# A nanobody against an actinomycete LysR-type helix-turn-helix domain

The binder covers a mostly helical surface of an HTH lysR-type domain-containing protein from Actinomycetes. One helix presents a glutamate close to an arginine, and another offers a small nonpolar patch followed by several acidic side chains.

Target sequence: MSLTALRVFRAVAEQGTFTTAAASLGYTQSAVSRQIAAIERVAGAELLERRRDGVRLTAAGRVVMRCAAVVLDEIDATARELSGLPGEAGTVRLG

Starting nanobody: EVQLVESGGGLVQAGGSLRLSCVASGITFPIDYIAWYRQPPGNERDWVATISRRRTRYADSVKGRFTVSRDNAKNTLYLQMNSLEPEDTATYYCWDIFNDIWGQGTLVTVSS

Predicted structure:
């Protein structure tokens, strides 16, 4: 399970459509779909269900979303902390 | 039982400012992951911003104009909206995504 897949999943869950998530991340819709399929394969369950007005989280999706929220917050916080260290000038990337 | 109640909506001139509140009652402690959404008249619901435990994230359309903050003592989330435009006209909701709980919404109308 990659950080990219978690970021894509969060974007889809929050934005409600694959199209808006793809646009916000600078990905194609097919790339977004591929990342969702990958995280669903790891989870062993569908995490999103199609609705007339977009997608919403399944019960399994809410479990994974809680995990994704914590993990991504901690990774982002670590990256910010690293960028604040003396002698560091560039962007720090984790993952 | 958890409830979310939005307030602070109203009519405002383009270029103006407005501050919305989302009060959580019957609270699940702490308020760790709440999002603001908006639904323009006749359109789909759009994500606006999310406050999580350690950060706030914003949709590109509102970045630099809207700010989310919280007052944990009051279990209240705020949305400060500046430089409002007519396309910001919508009913604004807060959403607890983990519990799938929505507020009833507060209407914001931005006139030109």
């Amino acid at each position: 399970m990659s950080l990219t897949a978690l970021r894509v999943f969060r974007a889809v869950a929050e934005q409600g459509t694959f199209t808006t998530a793809a646009a916000s991340l600078g990905y194609t819709q097919s790339a977004v779909s591929r990342q969702i399929a990958a995280i669903e394969r790891v989870a062993g369950a569908e995490l999103l269900e199609r609705r007339r007005d977009g997608v919403r989280l399944t019960a399994a999706g809410r479990v994974v979303m809680r995990c994704a929220a914590v993990v991504l917050d901690e990774i982002d916080a670590t990256a910010r902390e690293l960028s604040g260290l003396p002698g560091e000038a560039g962007t720090v990337r984790l993952g | 039982e958890v409830q979310l109640v939005e307030s602070g909506g109203g009519l405002v001139q383009a270029g103006g400012s407005l501050r919305l509140s989302c009060v959580a009652s019957g609270i699940t402690f702490p308020i760790d992951y709440i999002a603001w959404y908006r639904q323009p008249p006749g359109n789909e619901r759009d994500w606006v911003a999310t406050i999580s435990r350690r950060r706030t994230r914003y949709a590109d359309s509102v970045k630099g104009r809207f700010t989310v903050s919280r007052d944990n003592a009051k279990n209240t989330l705020y949305l400060q909206m500046n430089s409002l435009e007519p396309e910001d006209t919508a009913t604004y909701y807060c959403w607890d995504i983990f519990n799938d709980i929505w507020g009833q919404g507060t209407l914001v109308t931005v006139s030109s």

All structures and effects on binding described here are computational predictions, not measurements. Numbering is sequential along each chain and follows no antibody scheme. Edits are always in the binder, and each step is compared with the template, the best design up to that point.

## The centre of the interface

Step 1 tests T50D, and predicted binding is far worse than for the starting template. Binder T50, in CDR2, hydrogen-bonds to target E14, whereas the variant has no reliable pose. Replacing a hydroxyl with a carboxylate probably turns that bond into repulsion.

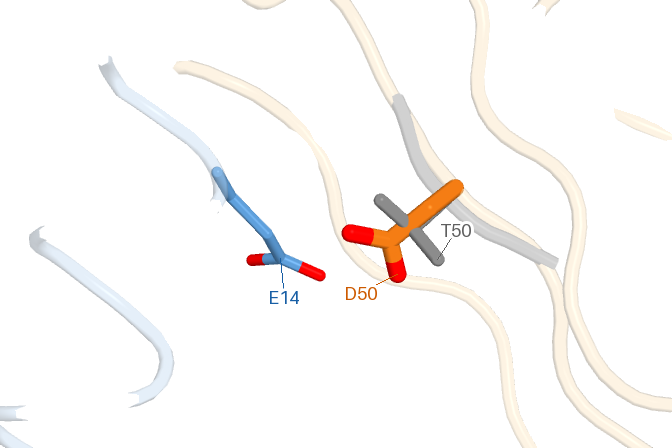
T50D laid onto the earlier design's pose near target E14, with the old side chain gray, the new one orange and target residues blue. In every panel, a dashed line is a polar contact in that particular model; a bond that most other predictions lack is treated as absent in the text.

After Y33L in step 2, the binder is expected to lose affinity. The CDR1 tyrosine hydrogen-bonds to target E14 and rests against M65 and A69, linking the two helices. Leucine cannot make that bond, which may be why no dependable pose emerges.

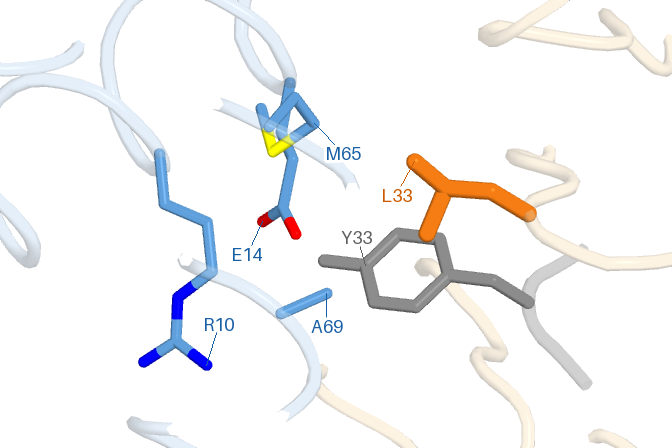
Y33L with target R10, E14, M65 and A69.

In step 3, F98E is predicted to impair binding severely. The CDR3 phenylalanine lies against target M65, R66 and A69, while the glutamate variant cannot be placed with confidence. Despite the nearby arginine, this patch seems to need a nonpolar partner.

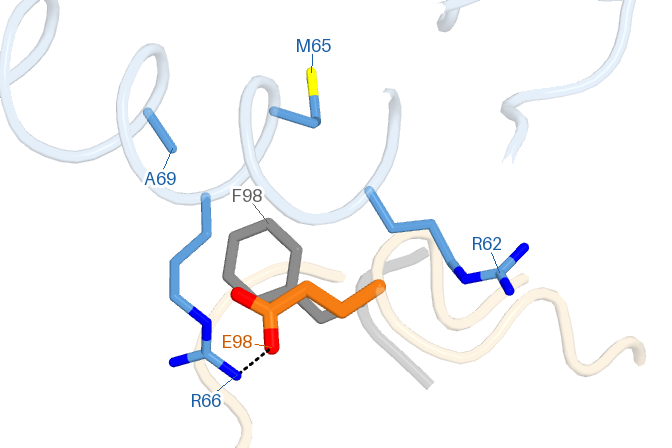
F98E with target R62, M65, R66 and A69.

S52V, in step 4, sharply decreases modelled affinity. The CDR2 serine hydrogen-bonds to target D73, and the variant's placement is uncertain. Valine would set a branched hydrocarbon against that carboxylate, a likely penalty.

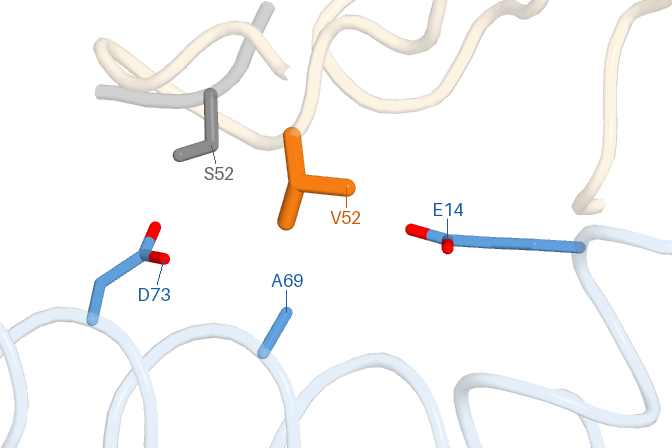
S52V with target E14, A69 and D73.

## The R10 flank and the M65 patch

Step 5, R57N, is predicted to enhance affinity and becomes the template. Binder R57, in CDR2, forms a salt bridge with target E14 but also presses against the like-charged R10. Asparagine only grazes E14 and Q15.

The neighbours adjust: binder Y33 now packs against E14, and binder R55 leaves target D76 and R80 to take over the contacts with E14 and R10. Binder E44 also comes near the like-charged target D53. Since an arginine still sits beside R10, relief of repulsion is an incomplete explanation, and the benefit may lie in the rearrangement.

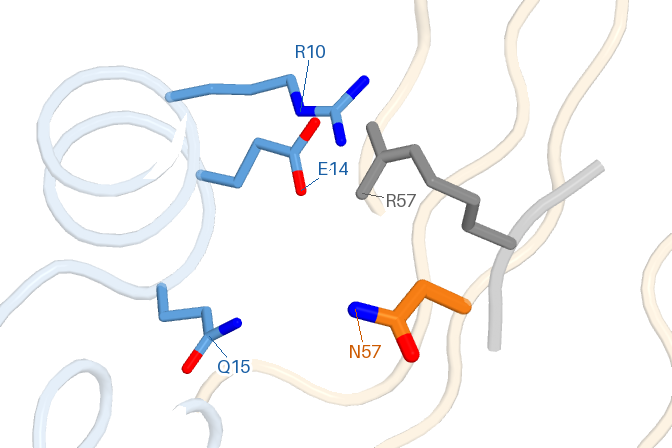
R57N with target R10, E14 and Q15.

With I97F in step 6, computed binding is worse than the template's. The CDR3 isoleucine rests on target M65, but phenylalanine lies against A13 and E14 instead, and binder F98 loses contact with target A69. The ring may be too bulky for the original seat.

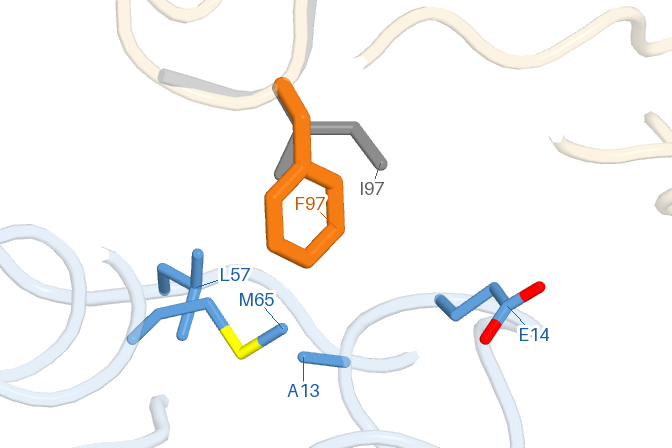
I97F with target A13, E14, L57 and M65.

After Y33R in step 7, the binder shows a large predicted loss of affinity and no convincing pose. Arginine could in principle pair with target E14, but it probably replaces the ring poorly against M65 and A69, and it brings positive charge toward R10.

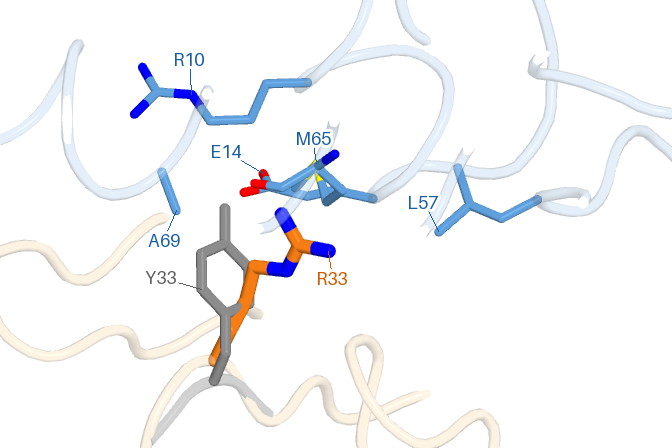
Y33R laid onto the earlier design's pose, with target R10, E14, L57, M65 and A69.

R55E, in step 8, probably impairs binding. The CDR2 arginine's salt bridge to target E14 gives way to a glutamate bridge with R80, close to the acidic D73 and D76. Binder R54 gains a backbone hydrogen bond to D73, but binder D100 loses its salt bridge with target R62. The new contacts apparently do not repay the lost bridges and the crowding of acids.

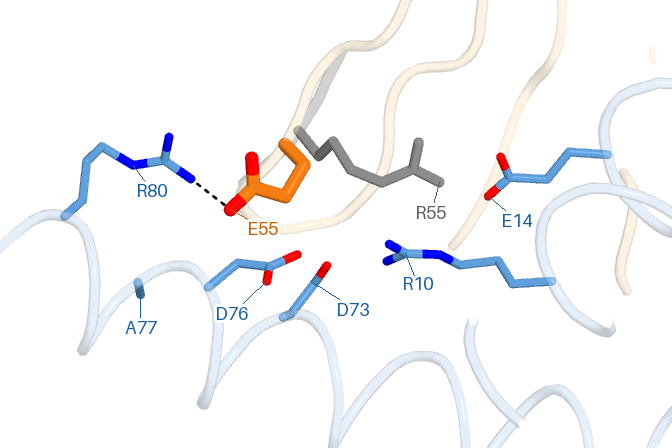
R55E with target R10, E14, D73, D76, A77 and R80.

In step 9, Y33W greatly decreases predicted affinity, leaving no trustworthy pose. Tryptophan is aromatic, but it is larger and lacks the hydroxyl that tyrosine can offer target E14. An aromatic ring alone does not appear sufficient.

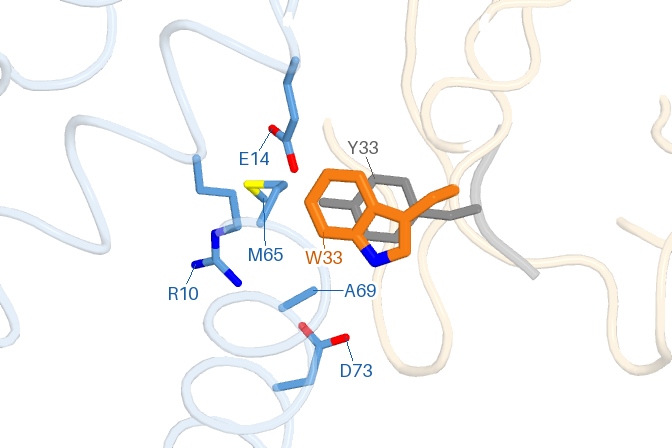
Y33W with target R10, E14, M65, A69 and D73.

## CDR3 against target L57, R62 and M65

Step 10, I97T, is computed to reduce affinity. Where isoleucine packs against target M65, threonine merely brushes L57, R62 and M65. Binder N57 gains a hydrogen bond to target E14, while Y33 stops packing there. Threonine keeps the branched shape but probably supplies too little nonpolar surface.

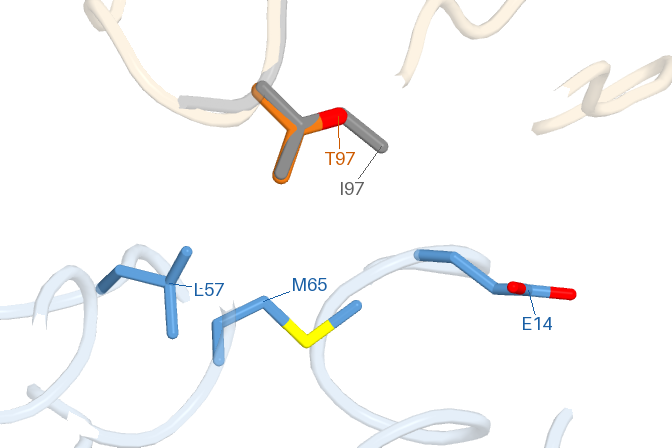
I97T with target E14, L57 and M65.

For I97Q in step 11, modelled binding is far worse than the template's. Glutamine hydrogen-bonds to the backbone of target A13 but gives up the packing on M65. All three replacements at this position weaken that contact, suggesting that isoleucine suits the site in both size and hydrophobicity.

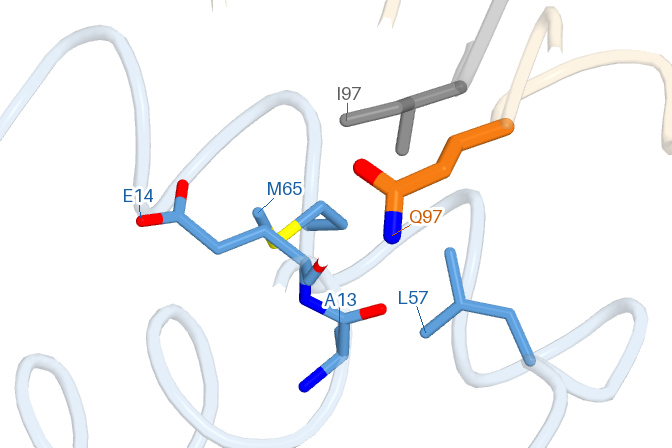
I97Q with target A13, E14, L57 and M65.

After D100F in step 12, expected affinity falls steeply. The CDR3 aspartate forms salt bridges with target R56 and R62, whereas phenylalanine only packs against L57 and R62. Charge pairing seems to be worth more than nonpolar contact at this basic edge.

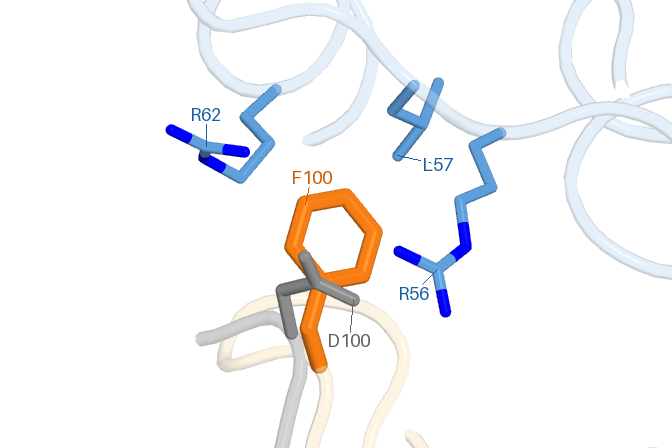
D100F with target R56, L57 and R62.

## Around target E14

R55K, in step 13, is predicted to impair binding heavily. Lysine remains near target R10 but no longer packs against it, and its salt bridge goes to D76 instead of E14. Both replacements of R55 lose the E14 bridge, so arginine's reach and broad guanidinium group may matter. The contacts do not explain why keeping the charge fares worse than reversing it.

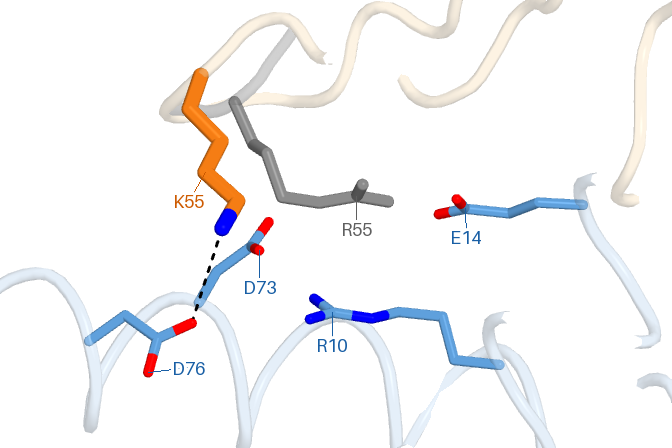
R55K with target R10, E14, D73 and D76.

In step 14, T50R strongly decreases computed affinity. In this template the threonine packs against target E14, and the arginine variant finds no clear pose. With both charges failing here, the position probably needs a small, neutral side chain.

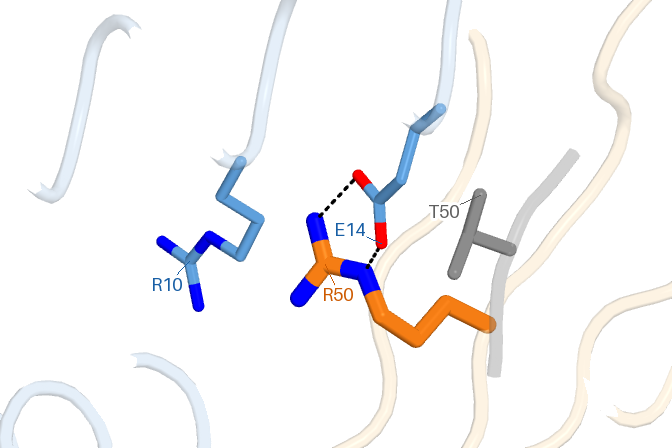
T50R with target R10 and E14.

Step 15 repeats Y33L, now on the R57N template, and the edit is again predicted to reduce affinity. This time a pose is available: leucine keeps contact with target M65 but loses E14 and A69, and binder F98 also leaves A69. This supports the view that tyrosine's value lies in spanning both helices.

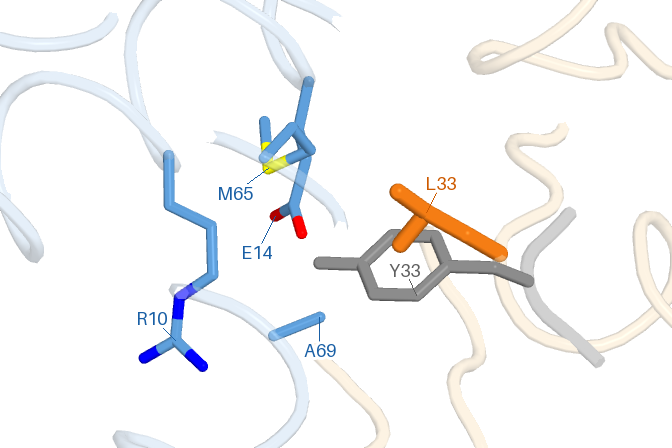
Y33L with target R10, E14, M65 and A69.

## The helix from target M65 to A77

With F98L in step 16, predicted binding is better, and the edit joins R57N in the template. Leucine keeps the packing against target M65 and R66 and gives up A69. Unlike glutamate, it preserves the nonpolar character of the position. It may fit more comfortably than the ring, although the contacts alone do not account for the gain.

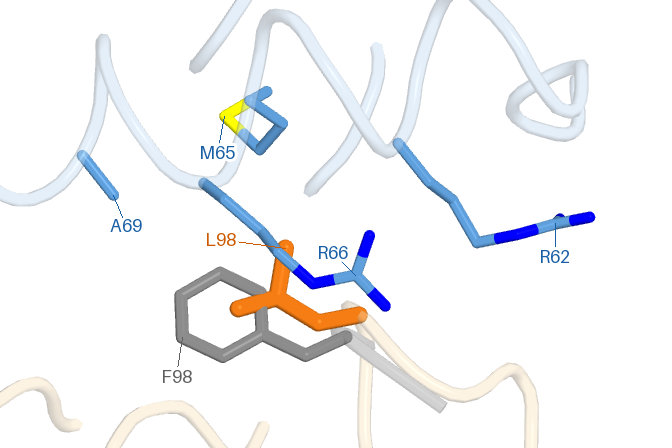
F98L with target R62, M65, R66 and A69.

After R53P in step 17, the binder is expected to lose affinity. The CDR2 arginine makes only marginal contact with target D73, and proline makes no consistent contact with the target. Neighbouring binder R54 loses its packing on target A77, so proline may act indirectly by constraining the loop.

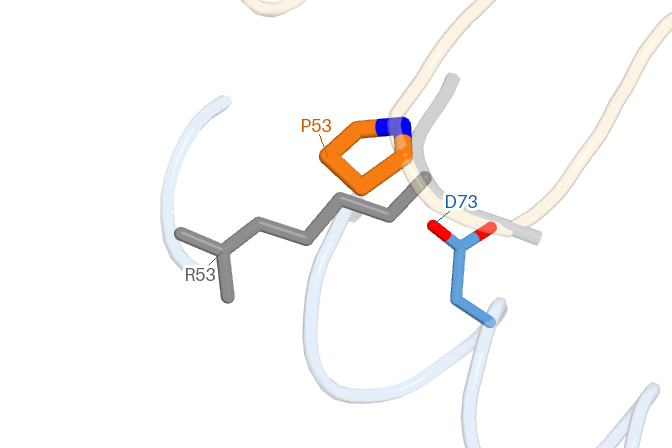
R53P with target D73.

## What the target asks of a binder

The best design is R57N+F98L. Its predicted binding is far better than that of the starting nanobody, with moderate confidence in the modelled interface.

Final sequence: EVQLVESGGGLVQAGGSLRLSCVASGITFPIDYIAWYRQPPGNERDWVATISRRRTNYADSVKGRFTVSRDNAKNTLYLQMNSLEPEDTATYYCWDILNDIWGQGTLVTVSS

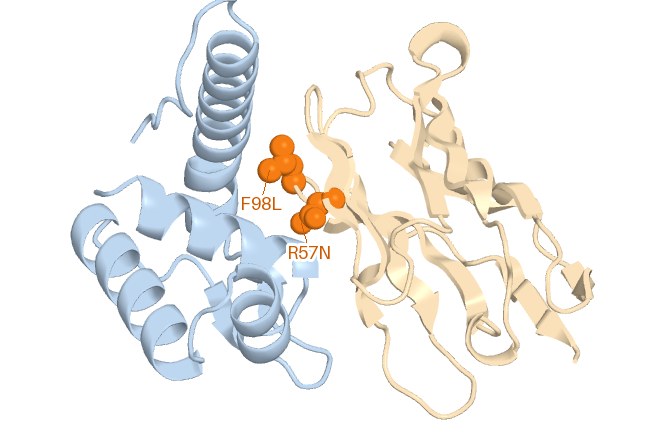
The whole final complex, with the target pale blue, the binder pale orange and the side chains changed by R57N+F98L as orange spheres.

The predictions favor a binder organized around target E14. Tyrosine at binder position 33 hydrogen-bonds to it while covering M65 and A69, a small neutral threonine at 50 packs beside it, and arginine at 55 forms salt bridges with both E14 and D73. At 57, asparagine is preferred to a second arginine. Framework Y37 and W47, never edited here, hold the target backbone from E14 to G16 and the Q15 side chain, respectively.

Along the acidic stretch, the models favor serine at binder 52 for its hydrogen bond to target D73, with the unedited binder R54 pairing with E74. In CDR3 they favor aliphatic side chains: leucine at 98 against target M65 and R66, and isoleucine at 97, which finally rests on E14. Aspartate is preferred to phenylalanine at 100, although its salt bridges are not evident in the final model.

The predictions argue against charge at binder position 50, an acid at 98, polar or aromatic side chains at 97, valine at 52 and proline at 53. They also caution against seemingly conservative edits such as Y33W and R55K, probably because target E14 needs partners of the right shape as well as the right chemistry.